Student: The target is a bacterial orotate phosphoribosyltransferase: MEYRIKVAGLERSLPICPVNDQLSIAAFVIFGDVELTMACARELLKIAPEHDVLITAESKGIPLVYEMARQHSENRYLIARKAPKLYMRNVFSTEVTSITTVNRQMLFIDQNDADYMRGKRVLIVDDVISTGESLKAVEKLVNEAGGTVIGKMAILAEGPAKNRKDILFLEELPLFNADGSIKE

The starting minibinder is: DEEFYEEYEEEYKEEVEKINQEIEKEVKELEEAGVDPEEVEEIKLELAIEYNRDFVYDFMLEFMEAEAANQ

This is the structural model for those sequences.
């Protein structure tokens, strides 16, 4: 079962994936899709506020922010990592607070990346904003590094995220009932 | 190839069930803490979206790559 979406002037069919007896979600996968990535980056840049630095959380948004940086003639973009990496010299980190405190996650960046964004206007980009928990964690990391979050963007806003006044997005993505109908 | 699709469908169902069991544990903790039932239902929905969004994305990416290689 599939959901047909038009985004950035391109049509794609998304599989509707059952996750429990009440809910299904549509899988939006940009990895490997060059045409869609280029088009979405272009459209996001048209509505993006003026910014100095692009940042995304690992890994789904990486092709998107790369292409946005390329189109905007930026020579650098930042990635918030879900685990510290051996090549990081000094790890700057923050906790990702889940809806419950039991399932905390950490986001990490290299100290050089943290220093790079200090005093700068930072644009957070993701492929899909749903609950906003990942977005909140990246925002906290940016603020703690001394950057200023001037925008939070995604290709799609899923479910109630479409009603958030603090994000920008290209299209809405519905949630689905278990039978594949749109969830209101 | 029918065996290929059946294997991936079975793996999907198994992983979703593991996620649902984890969510039920967290929901039980909220109920035992006395959280309002209406709030519990909102949190349950958000957990289902949050935990499954990453899984579904990764699973579909792997499936698409495997499907291309199987052709």
């Amino acid at each position: 079962m599939e959901y047909r979406i038009k985004v950035a002037g391109l049509e794609r069919s998304l599989p509707i994936c059952p996750v429990n007896d009440q809910l299904s979600i549509a899988a939006f996968v940009i990895f490997g899709d060059v045409e869609l990535t280029m088009a979405c980056a272009r459209e996001l840049l048209k509505i993006a506020p003026e910014h100095d630095v692009l940042i995304t959380a690992e890994s789904k948004g990486i092709p998107l922010v790369y292409e946005m940086a390329r189109q905007h003639s930026e020579n650098r973009y930042l990635i918030a990592r879900k685990a510290p990496k051996l090549y990081m010299r000094n790890v700057f980190s923050t906790e990702v607070t889940s809806i419950t405190t039991v399932n905390r996650q950490m986001l990490f960046i290299d100290q050089n990346d943290a220093d790079y964004m200090r005093g700068k206007r930072v644009l957070i980009v993701d492929d899909v904003i749903s609950t906003g928990e990942s977005l909140k964690a990246v925002e906290k990391l940016v603020n703690e590094a001394g950057g200023t979050v001037i925008g939070k963007m995604a290709i799609l806003a899923e479910g109630p995220a479409k009603n958030r006044k603090d994000i920008l997005f290209l299209e809405e993505l519905p949630l689905f009932n278990a039978d594949g109908s749109i969830k209101e | 190839d029918e065996e290929f699709y059946e294997e991936y469908e079975e793996e999907y169902k198994e992983e979703v069930e593991k996620i649902n069991q984890e969510i039920e544990k967290e929901v039980k903790e909220l109920e035992e803490a006395g959280v309002d039932p209406e709030e519990v239902e909102e949190i349950k929905l958000e957990l289902a979206i949050e935990y499954n969004r990453d899984f579904v994305y990764d699973f579909m990416l792997e499936f698409m790559e495997a499907e291309a290689a199987n052709q």

Nothing here has been made or measured; structures and outcomes alike are predictions.

What impact do V16K and L61M have on binding strength?

Tutor: Predicted binding decreases, so the starting design remains the template. On binder helix 1, Lys16 rests against target Val19 as valine does. On helix 2, Met61 keeps target Phe31 and adds Val29. Elsewhere, contacts with target Leu23, Ile99 and Thr100 disappear. A charge beside hydrophobic Val19 may be costly, but neither mutation is tried alone.

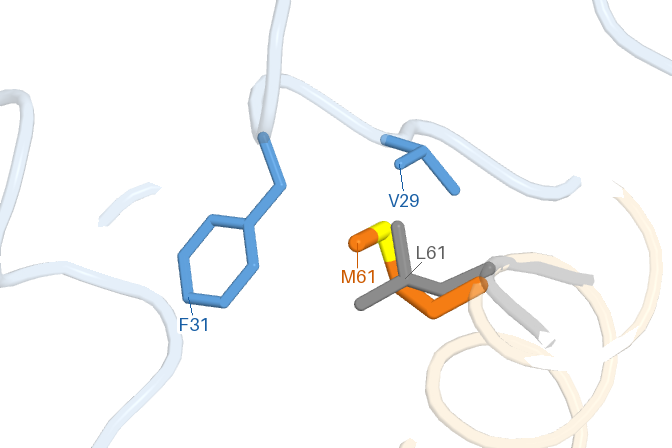
L61M near target Val29 and Phe31, with the old side chain gray, the new one orange and target residues blue. Only one of the repeated predictions is pictured each time, with dashes for its possible hydrogen bonds; a bond that most other predictions lack is treated as absent in the text.

Student: Do V16M and L47N weaken or strengthen binding?

Tutor: They weaken predicted binding sharply and are dropped. In the template, binder Val16 lies against target Val19, while Leu47 only grazes target Ile99. The mutant cannot be placed reliably, so its contacts offer no explanation.

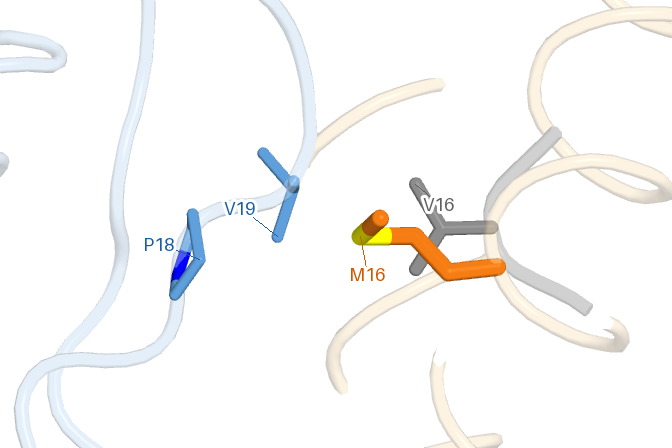
V16M near target Pro18 and Val19.

Student: Is binding lost with E32D and E50D?

Tutor: No, it is predicted to be roughly preserved, and the template stays. Binder position 32 makes no lasting contact either way. The shorter Asp50 leaves target Glu133 and hydrogen-bonds to Thr131, a gain perhaps offset by binder Glu26 and Leu30 losing their contacts around target Thr100.

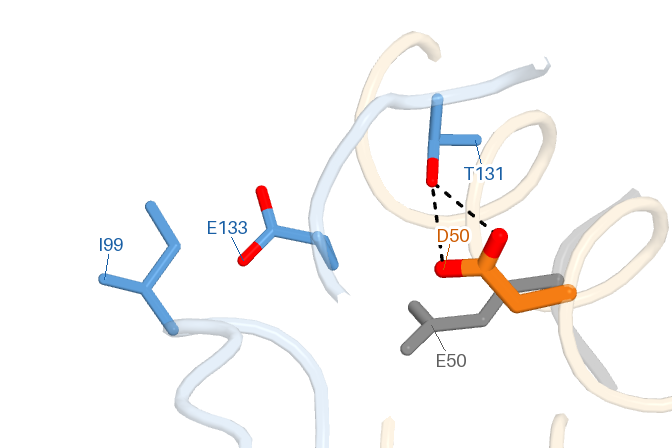
E50D near target Ile99, Thr131 and Glu133.

Student: Do Y12R and I49V leave binding intact?

Tutor: No, they impair modelled binding and are discarded. Binder Arg12 loses tyrosine's hydrogen bond to the backbone of target Pro18, although binder Tyr8 picks one up. The smaller Val49 still reaches target Leu175 but no longer Thr131. Either loss could matter.

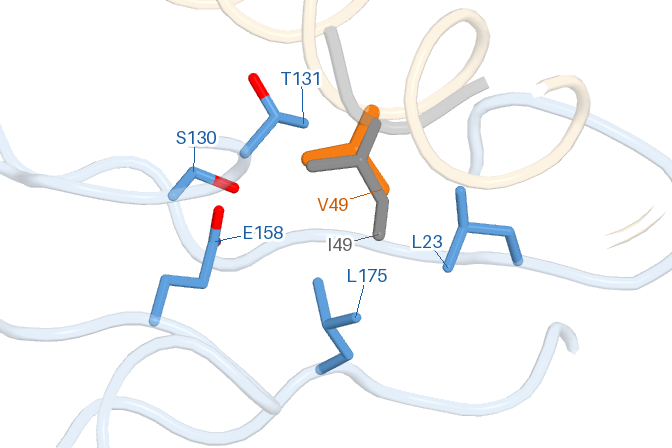
I49V near target Leu23, Thr131 and Leu175.

Student: Do Y12I and D54Y leave binding unchanged?

Tutor: No, predicted binding falls steeply, and the template stands. No dependable arrangement emerges, but isoleucine's side chain cannot replace Tyr12's hydrogen bond to target Pro18, and neutral tyrosine cannot replace Asp54's salt bridges to target Lys60 and Lys82.

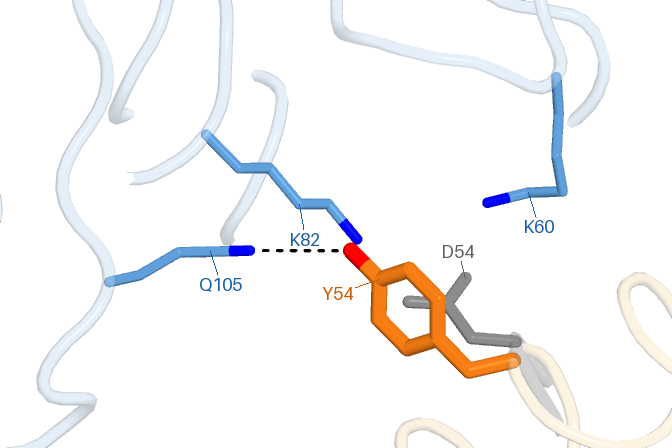
D54Y near target Lys60 and Lys82.

Student: Would E26S with I49N make a stronger or weaker binder?

Tutor: Much weaker, by prediction, so neither is kept. Binder Ser26 touches target Thr100 but lacks glutamate's hydrogen bonds to it and Asn103. Binder Asn49 trades packing against target Thr131 and Leu175 for a hydrogen bond to Glu158. That bond may be poor compensation for a well-fitted nonpolar side chain.

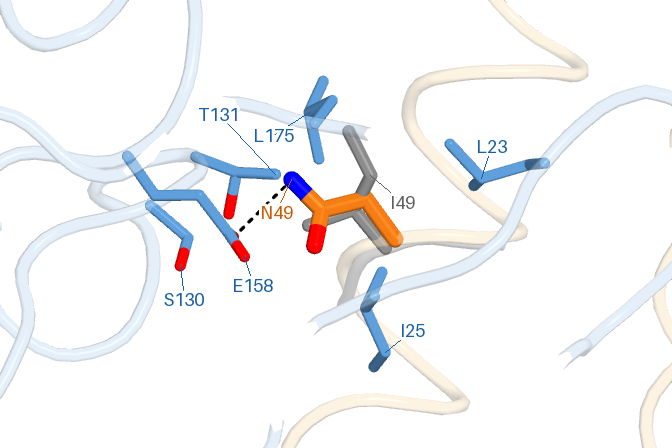
I49N near target Thr131, Glu158 and Leu175.

Student: How do E46W and V56W affect binding strength?

Tutor: Computed binding decreases greatly, and both are rejected. In the template, Glu46 lies against target Ile99, and Val56 nestles among target Cys17, Ile25 and Ala27. Tryptophan may be too bulky for that patch, though the mutant yields no trustworthy structure to confirm it.

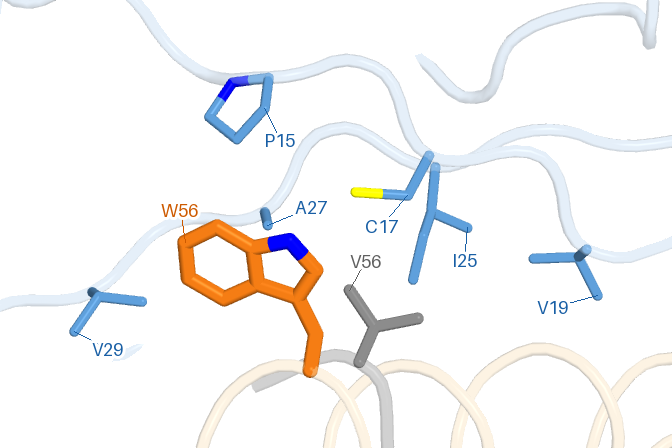
V56W near target Cys17, Ile25 and Ala27.

Student: Do E22H and E46Y strengthen binding or weaken it?

Tutor: Neither; predicted binding is about steady, and the template stays. Binder position 22 loses only a glancing contact with target Asn103. Tyr46 keeps target Ile99, adds packing against Thr131 and Glu133, and hydrogen-bonds to the latter. The contacts don't explain why this brings no clear benefit.

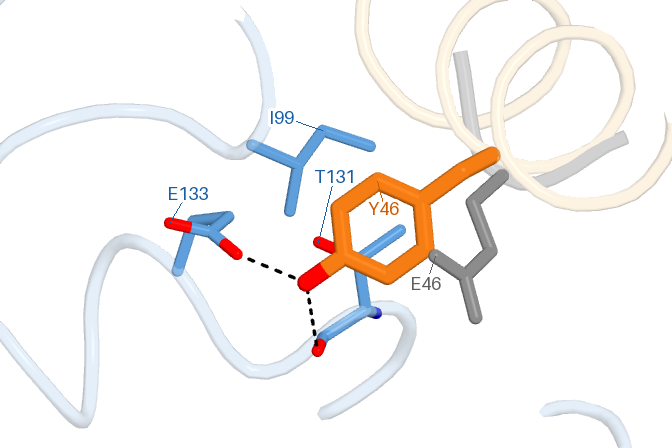
E46Y near target Ile99, Thr131 and Glu133.

Student: Is binding lost with V56I and Y57Q?

Tutor: No, it is predicted to improve, and both enter the template. Binder Ile56 brings slightly more hydrocarbon to target Cys17, Ile25 and Ala27. Gln57 gives up tyrosine's contact with target Phe31, stays against Val29 and Lys60, and hydrogen-bonds to Asp127 and the Phe28 backbone. Binder Asp58 also gains a salt bridge to target Lys60. An amide, able to donate and accept hydrogen bonds, plausibly suits this site, but the step doesn't separate the mutations.

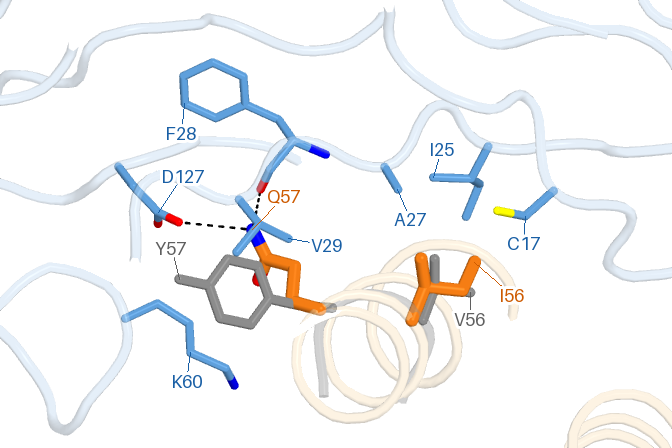
Y57Q and V56I near target Cys17, Ile25, Ala27, Phe28, Lys60 and Asp127.

Student: Does binding stay intact with N52I and Q57F?

Tutor: No, modelled binding is badly impaired, so both are dropped. Binder Ile52 touches target Val19 as asparagine does. Phe57 lies against target Val29, Phe31 and Lys60 but cannot make glutamine's hydrogen bonds, and binder Asp58 loses its salt bridge. This supports an amide at 57, although Ile52 may contribute to the decline.

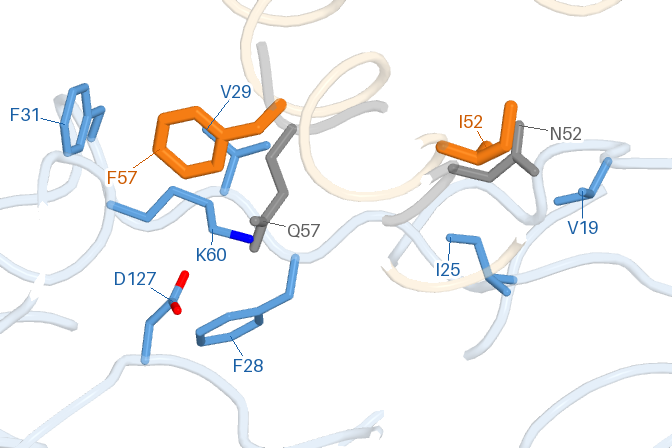
Q57F and N52I near target Val19, Phe28, Phe31, Lys60 and Asp127.

Student: Is binding unchanged by L45F and L61A?

Tutor: No, predicted binding goes up, and both join the template. Binder Leu45 merely brushes target Leu23, whereas the larger Phe45 reaches Leu175 and Lys183. Ala61, though small, still touches target Phe31. The ring's new packing may outweigh binder Arg53 losing contact with target Val128, but credit belongs to the pair.

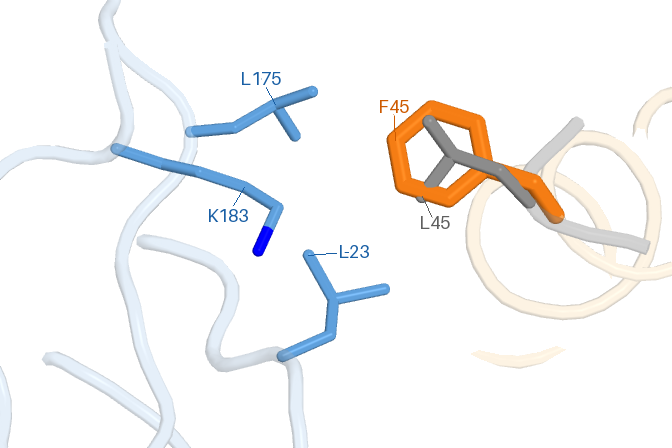
L45F near target Leu23, Leu175 and Lys183.

Student: With E50D and N52G, would you call the binder stronger or weaker?

Tutor: Stronger, as computed, and this becomes the template. Binder Asp50 again swaps target Glu133, a like charge, for a hydrogen bond to Thr131. Gly52 hardly touches target Val19, unlike asparagine, while binder Arg53 regains target Val128 and its hydrogen bond to the Ala26 backbone. Perhaps removing the side chain at 52 lets the helix settle closer. Since E50D brings no gain alongside E32D, glycine or the changed template may matter here.

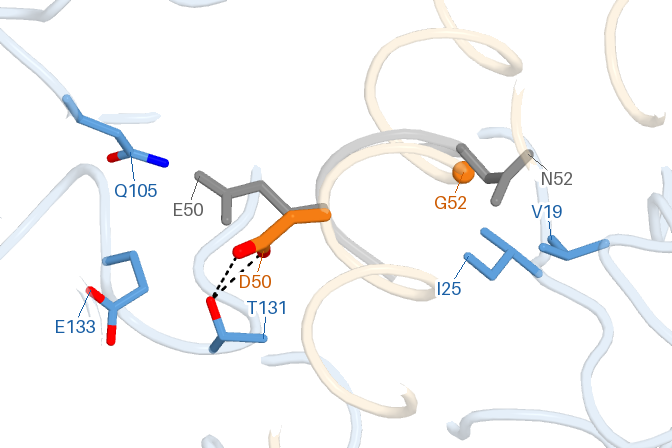
E50D and N52G near target Val19, Ile25, Thr131 and Glu133.

Student: What do R53M and M60L do to binding strength?

Tutor: It is predicted to decrease, so the template stands. Binder Met53 keeps target Ile25 but loses arginine's salt bridge to Glu158, hydrogen bond to Ala26 and packing against Val128. Branched Leu60 retains target Pro15 but not Cys17 or Ala27. Lost charge pairing and shorter reach could both contribute.

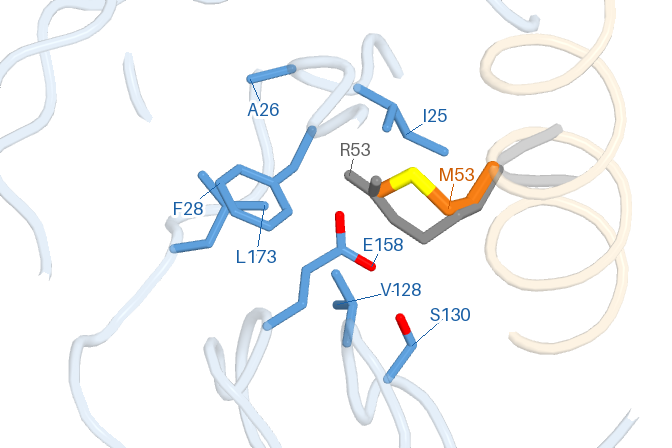
R53M near target Ile25, Ala26, Val128 and Glu158.

Student: Do E26Q and I56Y weaken or strengthen binding?

Tutor: They greatly weaken predicted binding and are discarded, with no reliable complex to inspect. Binder Glu26 has no stable contact in this template, whereas Ile56 fits against target Cys17, Ile25 and Ala27. As with tryptophan, crowding at 56 is the likelier cause.

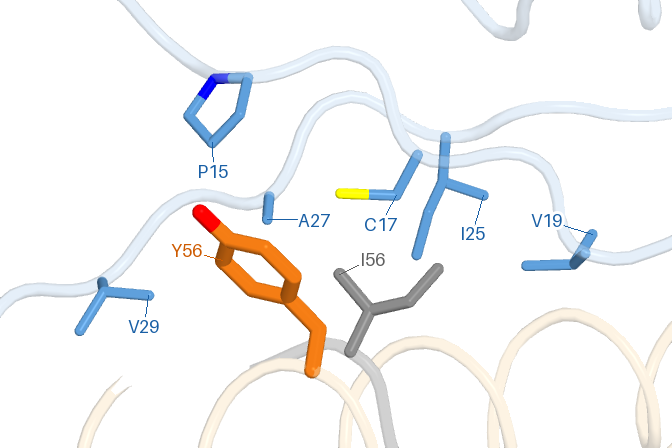
I56Y near target Cys17, Ile25 and Ala27.

Student: Is any binding lost with I43L and F45Y?

Tutor: It is expected to be about the same, and the template is retained. Binder position 43 only skims target Thr100 either way. Tyr45 keeps target Lys183 but loses Leu175, perhaps balanced by binder Ile49 gaining target Leu23.

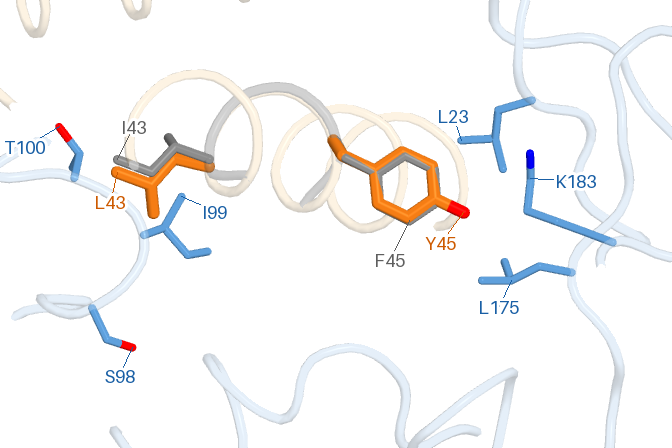
F45Y and I43L near target Leu23, Thr100, Leu175 and Lys183.

Student: Which design is best overall?

Tutor: The one carrying L45F, E50D, N52G, V56I, Y57Q and L61A, predicted to bind far better than the start: DEEFYEEYEEEYKEEVEKINQEIEKEVKELEEAGVDPEEVEEIKFELAIDYGRDFIQDFMAEFMEAEAANQ

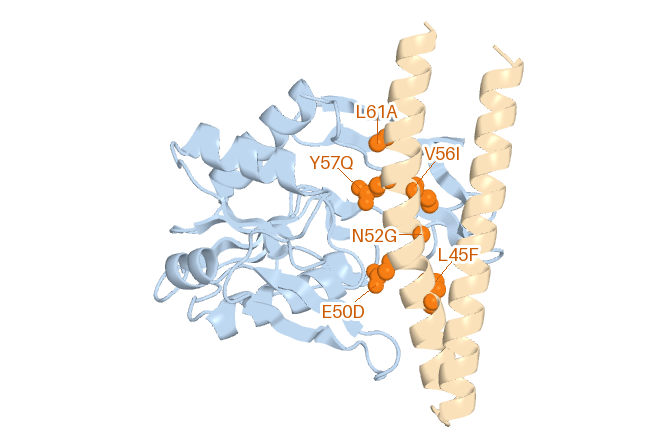
The final complex, with the target pale blue, the binder pale orange and side chains that differ from the start as orange spheres.

Student: What does this target want from a binder?

Tutor: Mutations come in pairs here, so individual preferences are inferred. The predictions favor an interface carried mainly by helix 2. For packing, they favor an aromatic at 45 near target Lys183, isoleucine at 49 against Thr131 and Leu175, a compact branched side chain at 56 against Cys17, Ile25 and Ala27, and methionine at 60 spanning Pro15, Cys17 and Ala27. Small residues suffice at 52 and 61.

The favored polar pairings are binder Asp50 with target Thr131, Arg53 with target Glu158 and the Ala26 backbone, Asp54 and Asp58 with target Lys60, and Gln57 with target Asp127 and the Phe28 backbone. On helix 1, Tyr12, Val16 and Asn20 hold target Pro18 and Val19.

The predictions argue against large aromatics at 56, smaller or polar residues at 49, disturbing 12 and 16, and trading the polar side chains at 53, 54 or 57 for hydrophobic ones.